Substitutions in a nanobody against serine acetyltransferase

The target was serine acetyltransferase from Bacillota.

Target sequence: MKKGVTIYHHGSIIINGDARIGQNCTLHGMNCIGNNGKSFAAPIIGDNVDIGVGAKIIGAVRVGNNVKIGANAVVFKDVPSNCTVVGNPMRIIQH

Starting nanobody, numbered sequentially rather than by an antibody scheme: QVQLQESGGGTVQPGGSLKLSCSAAPEFIRRLEKMGWFRQAPGQEREFVAGINLESGNIYYADSVKGRFTISRDNAMNAVYLQMNSVKAEDTAVYYCAAMKKITDRSDRPEIDYWGQGTQVTVSS

The two are predicted to dock like this:
Amino acid sequence: MKKGVTIYHHGSIIINGDARIGQNCTLHGMNCIGNNGKSFAAPIIGDNVDIGVGAKIIGAVRVGNNVKIGANAVVFKDVPSNCTVVGNPMRIIQH
Amino acid sequence: QVQLQESGGGTVQPGGSLKLSCSAAPEFIRRLEKMGWFRQAPGQEREFVAGINLESGNIYYADSVKGRFTISRDNAMNAVYLQMNSVKAEDTAVYYCAAMKKITDRSDRPEIDYWGQGTQVTVSS
Repeated sequence: MKKGVTIYHHGSIIINGDARIGQNCTLHGMNCIGNNGKSFAAPIIGDNVDIGVGAKIIGAVRVGNNVKIGANAVVFKDVPSNCTVVGNPMRIIQH
Repeated sequence: QVQLQESGGGTVQPGGSLKLSCSAAPEFIRRLEKMGWFRQAPGQEREFVAGINLESGNIYYADSVKGRFTISRDNAMNAVYLQMNSVKAEDTAVYYCAAMKKITDRSDRPEIDYWGQGTQVTVSS
């Protein structure tokens, strides 16, 4: 993990060793960041990403910078920078 | 320039074994983070089989091949191998070597960057 990652422990946090997480990211707990068993590629997460409690980021996806991932959201597609992601299935709200 | 070279395909009986090899030039492999195998049967989408992280040694398998297939590497030979044991009819496919370049920029997308030409594996009763 990069400098400035903050973890709030509201349950388990599971991060695949191959995943990459940028600076100033926040993980609120009950998170899973990993591959989906359908590729050997793992998530790449940019800077200043706020990962809500219970959110999952799964598979060969790129999450951009300055992204807010809502509680219990399931991210399985690329997310552009400066967006909010909510829900399962995920929905992207661009700013 | 030669990138990924598969070998070892062929015909094998159900329950038998076959070993696939994927090799590349040393200078090319040094630019890679992960290598592995995908396969595609006629009329099917290409599917993941196995992968290895060349830096960490982490190994990944599809559920359908766990316990039957083993991925390994040989640094001296600049090769990655797929040992296929206890093969089944559903393992019949073209097997592709695949590779992912090292991620040097956080704007990089996690994707398979290189594919081999494929080698046929046929499991015949």

All structures and binding changes described here came from a model's predictions of the interface, not from measurements.

The M100K variant was predicted to bind the target worse than the starting design. In the binder's CDR3 loop, M100 had rested against the target's A41, but with lysine there the model could not settle on a pose. An alanine offers nothing to balance a positive charge, which may explain the setback. The starting design remained the current lead.

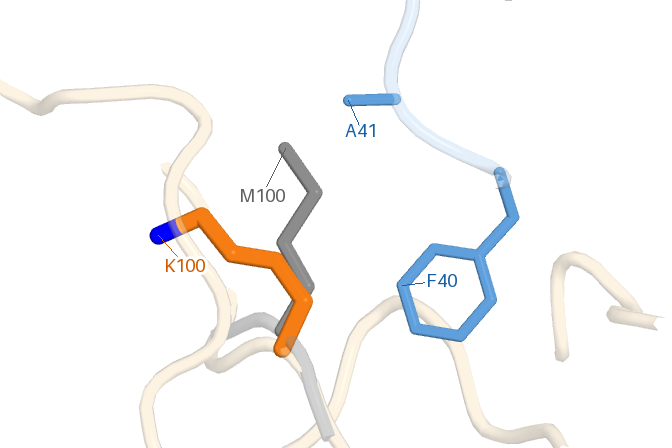
M100K near the target's F40 and A41, with the old side chain in gray, the new one in orange and target residues in blue. The close-ups each come from a single predicted structure, whose polar contacts are dashed; the discussion ignores those that don't recur across predictions.

S107R/P110I left the nanobody a weaker binder in the prediction. Binder position 107 only grazed the target's R62, whether as serine or arginine, and isoleucine at 110 kept proline's contacts with the target's I44, A60, V61 and R62. Contacts shifted elsewhere: the binder's S56 gained a hydrogen bond to target D18, for example, while its R109 lost one to the backbone of target A60. Neither CDR3 substitution could be blamed alone, and the pair was dropped.

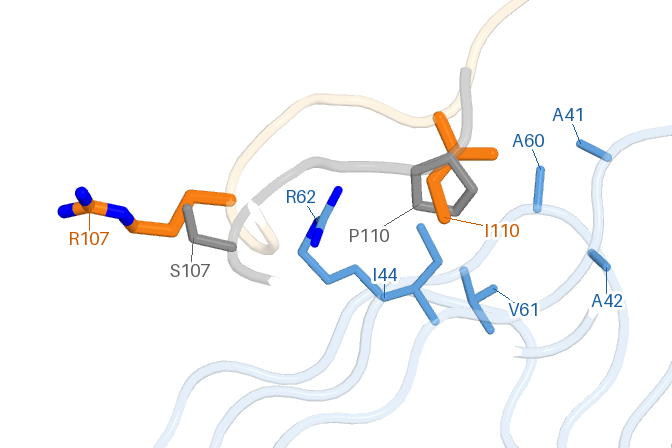
S107R/P110I with the target's A41, A42, I44, A60, V61 and R62.

When G36S was applied, computed binding fell sharply. The binder's G36, in CDR1, had only brushed the target's F40, and the serine variant could not be placed reliably. Glycine has no side chain, so it may have been leaving room that the aromatic ring or the surrounding binder residues needed.

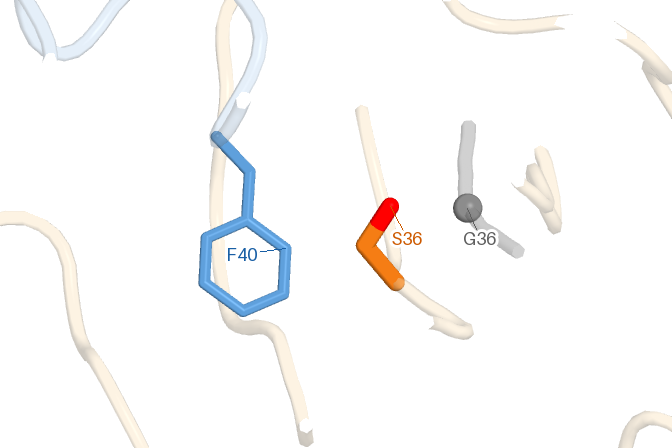
G36S beside the target's F40.

Checked in silico, M35F/P110Y looked like a large downgrade. The binder's M35, in CDR1, had made little contact with the target's F40, whereas P110 had been nestled among the target's I44, A60, V61 and R62. No dependable pose emerged with the two aromatic rings in place. Either could have been too bulky for its surroundings.

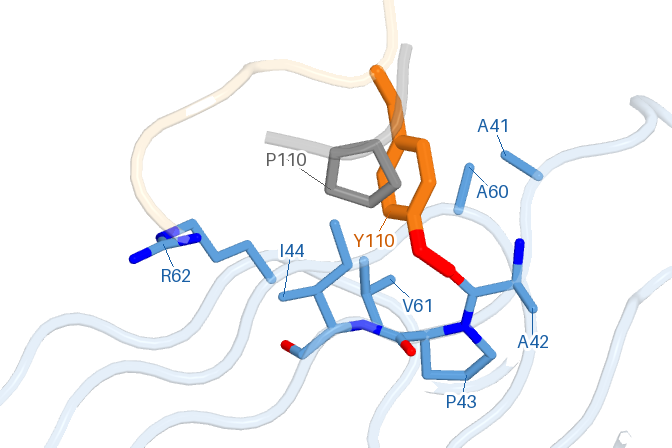
P110Y with the target's A41, A42, P43, I44, A60, V61 and R62.

With R109L included, the binder was expected to fall far short of the current lead. In CDR3, R109 had formed a salt bridge with the target's D78 and a hydrogen bond to the backbone of the target's A60. A leucine side chain can do neither, a likely reason the model found no convincing complex.

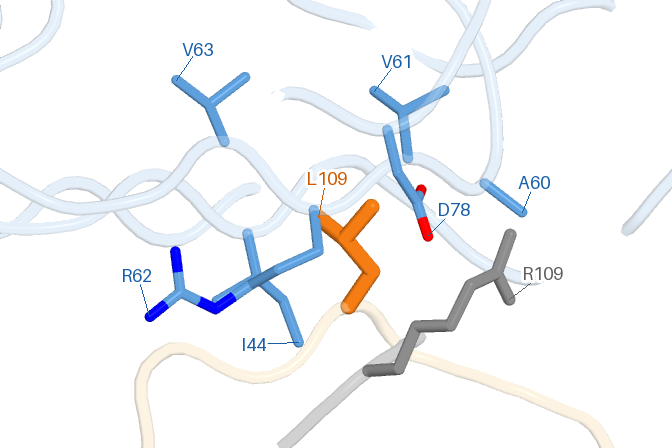
R109L laid onto the earlier design's pose, with the target's I44, A60, V61, R62, V63 and D78.

The S56V/A99P candidate was modelled as binding much worse. The binder's S56, in CDR2, had only skimmed the target's D18, and its A99, in CDR3, had scarcely met the target's F40. Such light contacts did not explain why the pose became uncertain, although proline might have strained the backbone at the base of CDR3.

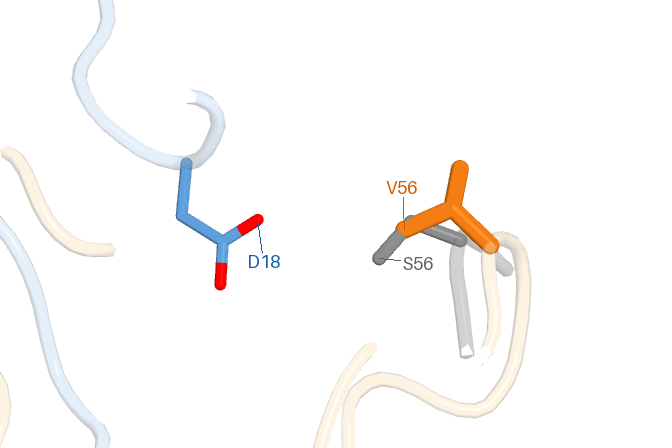
S56V laid onto the earlier design's pose, beside the target's D18.

N58R made the nanobody a stronger predicted binder. Asparagine at this CDR2 position had formed a hydrogen bond with the target's D18. Arginine made a salt bridge to the same aspartate and also lay against the target's G17. Its length and positive charge probably suited this acidic spot in the target loop. The candidate became the current lead, and N58R was carried forward.

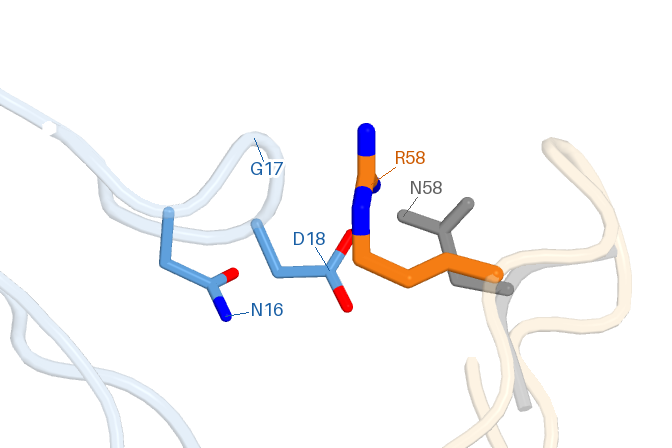
N58R with the target's N16, G17 and D18.

When G51S was added to the new lead, predicted binding dropped steeply. Glycine at this CDR2 position had hardly reached the target's F40, while serine pressed against it. Meanwhile, the binder's framework residue F48 lost contact with the target's G37 and S39, and binder Y60 lost its hydrogen bond to target D18, though binder F38 picked up S39. Even this small side chain seemed to have nudged the target loop out of its seat.

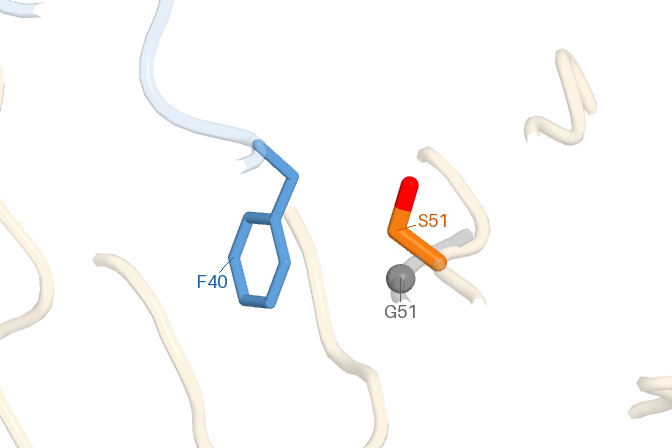
G51S beside the target's F40.

In the model, K34F/P110L came out as a major downgrade. The binder's K34, in CDR1, had made a salt bridge with the target's D18 and a hydrogen bond to the backbone of its F40. Phenylalanine touched the target's F40 and A41 but supplied neither polar link. Leucine at 110 kept the target's I44, A60 and V61 while losing A42 and R62. New CDR2 contacts with D18 apparently did not compensate, and either substitution could have contributed to the drop.

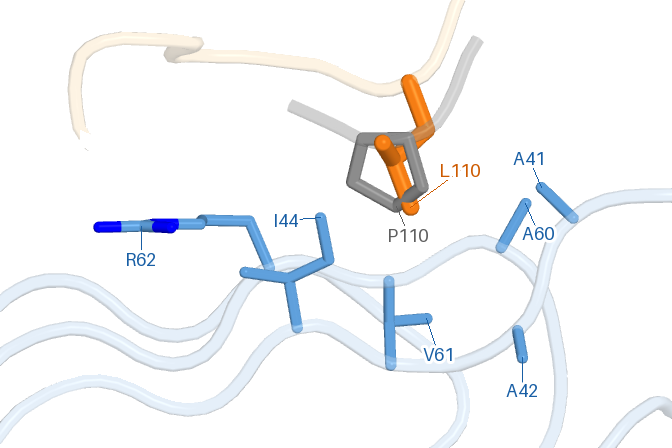
P110L with the target's A41, A42, I44, A60, V61 and R62.

Carrying Y60H/A99P, the binder was predicted to trail the current lead by a wide margin. The binder's Y60, in CDR2, had hydrogen-bonded to the target's N16 and D18 while leaning on its N35 and F40. The shorter histidine might not span that network. However, the variant had no trustworthy pose, and the proline near the target's F40 could equally have been responsible.

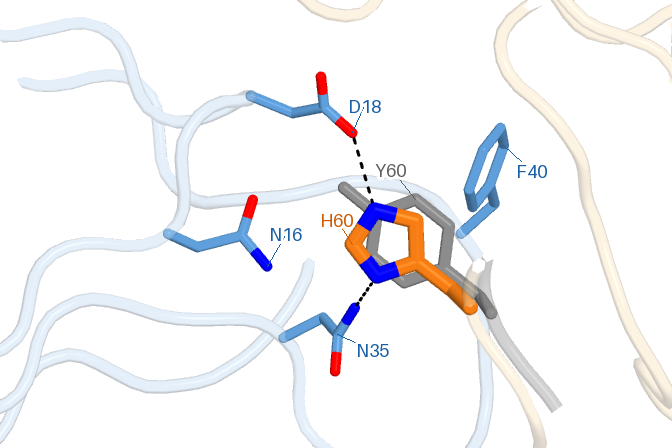
Y60H with the target's N16, D18, N35 and F40.

The A99P variant, with no accompanying substitution, was computed to bind far worse. Alanine had made only glancing contact with the target's F40, yet proline alone was enough to leave the pose unresolved. Proline restricts the backbone and removes an amide hydrogen, so it may have distorted the base of CDR3. This also meant that the earlier pairs said little about S56V or Y60H individually.

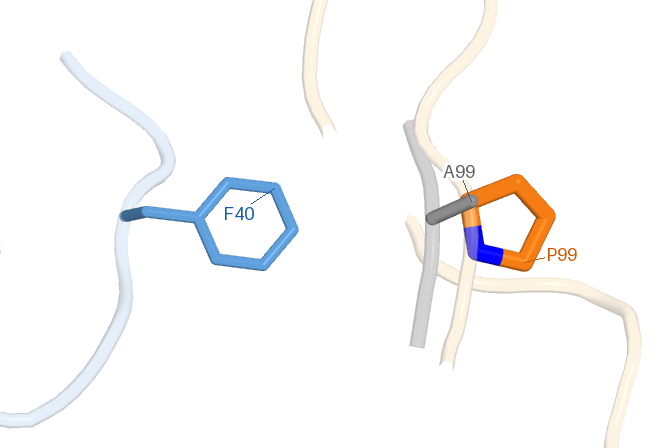
A99P beside the target's F40.

R58T left the nanobody with weaker predicted binding. The binder's arginine had contacted the target's G17 and paired with its D18, whereas the short, neutral threonine barely reached the aspartate. The result supported the idea that reach and charge mattered here, and arginine stayed.

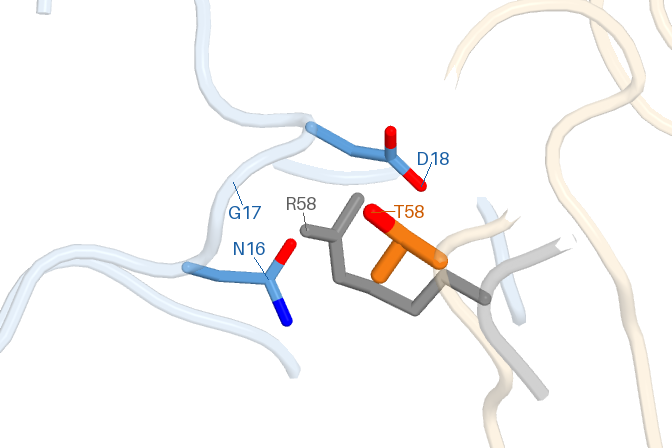
R58T with the target's N16, G17 and D18.

With A99I applied, modelled binding went down. Alanine had lightly touched the target's F40, and isoleucine made no consistent target contact at all. The neighboring binder residue A98 lost its contact with F40, and binder P110 lost the target's R62. As with proline, the damage appeared indirect, perhaps through a change in how CDR3 was positioned.

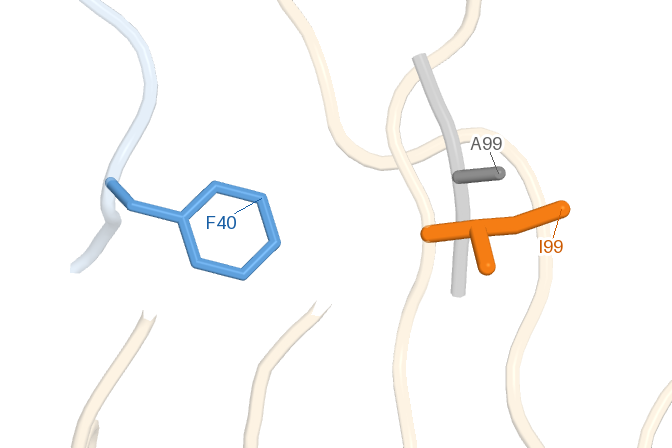
A99I beside the target's F40.

Evaluated computationally, D108L looked like an upgrade. Both aspartate and leucine at this CDR3 position only brushed the target's I44 and R62. Nearby, the binder's R106 gained contact with the target's R20, while binder I103 lost a backbone hydrogen bond to that residue. These changes gave no clear explanation for the gain. D108L joined N58R in the current lead.

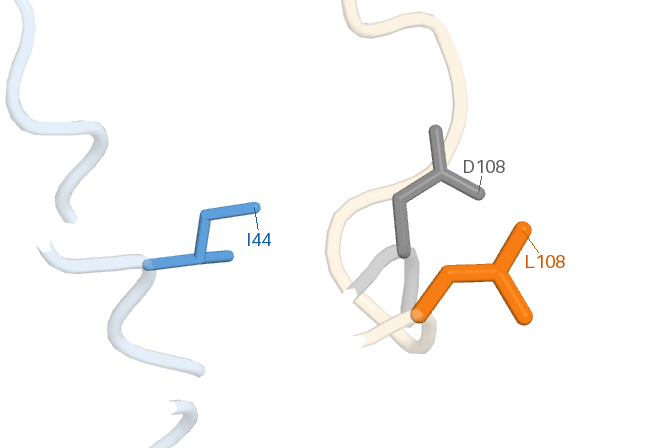
D108L beside the target's I44.

With M100Q/R106L included, the nanobody was expected to outbind the current lead. Glutamine at 100 kept methionine's contact with the target's A41 without the charge that lysine had brought. Leucine at 106 still lay against the target's R20 and I44 and retained a backbone hydrogen bond to its R62. It gave up contact with target G22 and a salt bridge to target D47, but also removed a positive charge close to the target's K2. A neutral side chain may have suited these basic neighbors, though neither substitution was tested alone. Both were carried forward.

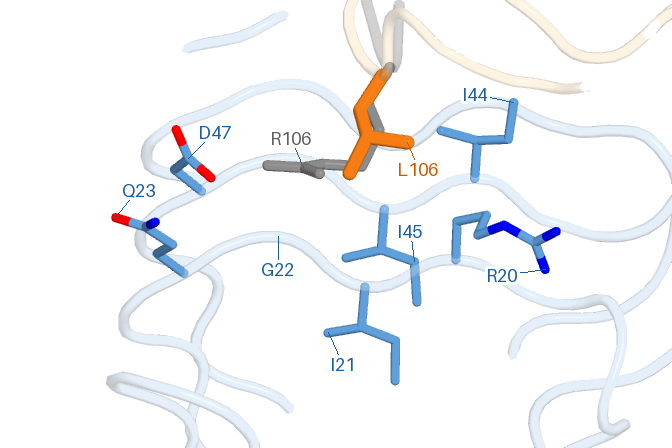
R106L with the target's R20, I21, G22, Q23, I44, I45 and D47.

The I103L variant was predicted to bind worse than this updated lead. Leucine met the same target residues as isoleucine, R20 and I44, but the binder's S107 lost a backbone hydrogen bond to the target's R62. The two side chains differ only in branching, so isoleucine's shape may have helped hold this stretch of CDR3 in place.

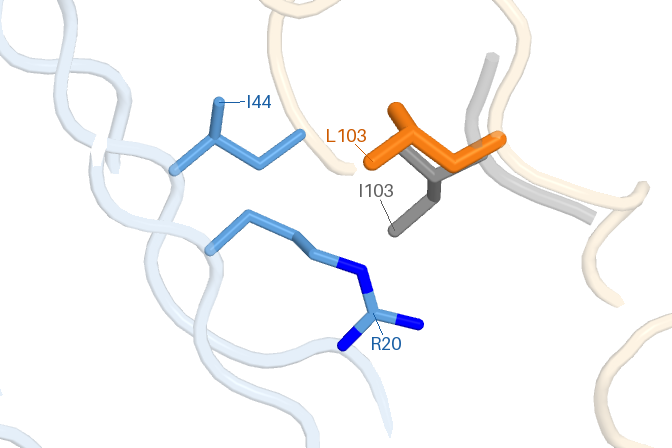
I103L with the target's R20 and I44.

K34L/R58H left the nanobody a much weaker binder in the model. Leucine at 34 still touched the target's D18 and F40, but without lysine's salt bridge or its hydrogen bond to the target backbone. Histidine at 58 only grazed the target's N16 and D18. The pair thus removed both salt bridges to D18, a plausible cause of the large drop.

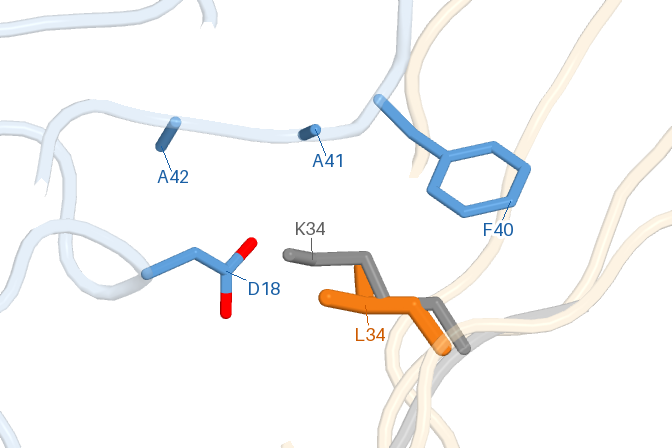
K34L with the target's D18, F40, A41 and A42.

When Y60E was introduced, predicted binding declined. Glutamate formed hydrogen bonds with the target's N16 and N35, but lost tyrosine's bond to target D18 and its packing against target N35 and F40. Removing the aromatic ring and placing a negative charge near an aspartate could both have counted against it.

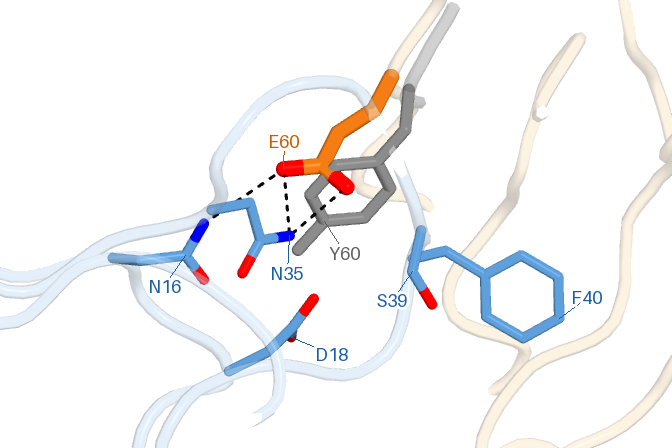
Y60E with the target's N16, D18, N35, S39 and F40.

Checked in silico, G36I looked like a severe downgrade. As with serine, replacing the binder's glycine at the edge of the target's F40 left no reliable pose. A small polar side chain and a larger hydrophobic one had both fared badly, which suggested a lack of space.

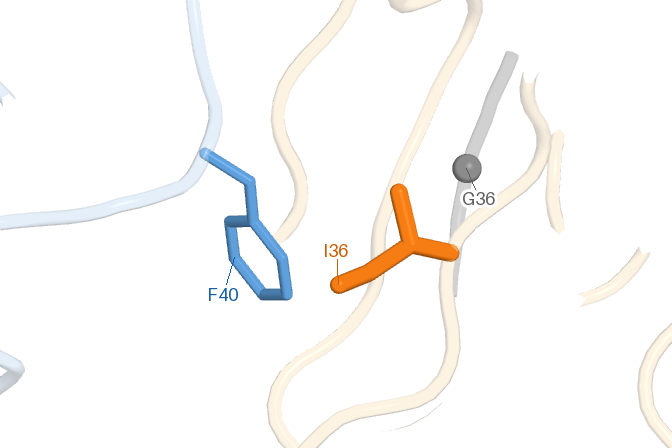
G36I beside the target's F40.

The best design overall carried N58R/M100Q/R106L/D108L. It was predicted to bind far better than the starting nanobody, and the model was confident in its interface.

Final sequence: QVQLQESGGGTVQPGGSLKLSCSAAPEFIRRLEKMGWFRQAPGQEREFVAGINLESGRIYYADSVKGRFTISRDNAMNAVYLQMNSVKAEDTAVYYCAAQKKITDLSLRPEIDYWGQGTQVTVSS

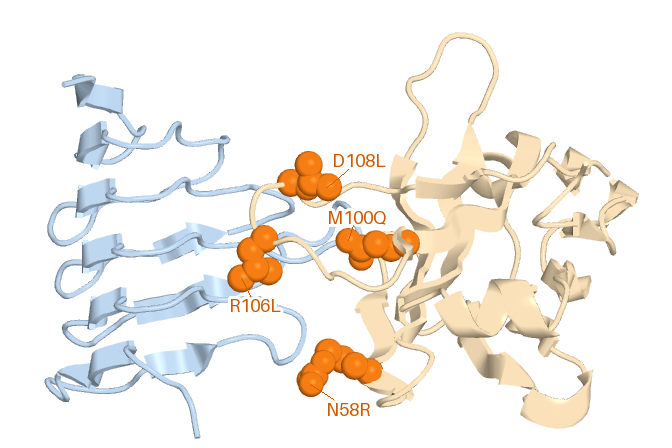
The whole final complex, with the target in pale blue, the binder in pale orange and side chains that differ from the start as orange spheres.

For this target, the predictions favored a binder that surrounded the target's D18 with positive charges and hydrogen bond donors. The binder's K34 and R58 supplied salt bridges, and its N53 and Y60 supplied hydrogen bonds, while binder E33 paired with the target's R20. Every candidate that gave up K34, R58 or Y60 fared worse.

They also favored a close, largely hydrophobic fit around the target's F40, provided by the binder's K34, F38, F48, Y60, A98 and I112. Small residues did best beside that pocket, with glycine at binder positions 36 and 51 and alanine at 99. Larger side chains at those positions, and proline at 99, were the changes to avoid.

In the binder's CDR3, the preferred residues were arginine at 109 for the target's D78 and isoleucine at 103 for the target's R20 and I44. Proline at 110 covered the target's A42, I44, A60, V61 and R62, although its replacements were only tried in pairs. Leucine at 108 helped for unclear reasons, and the predictions favored neutral glutamine at 100 together with hydrophobic leucine at 106, while disfavoring lysine at 100.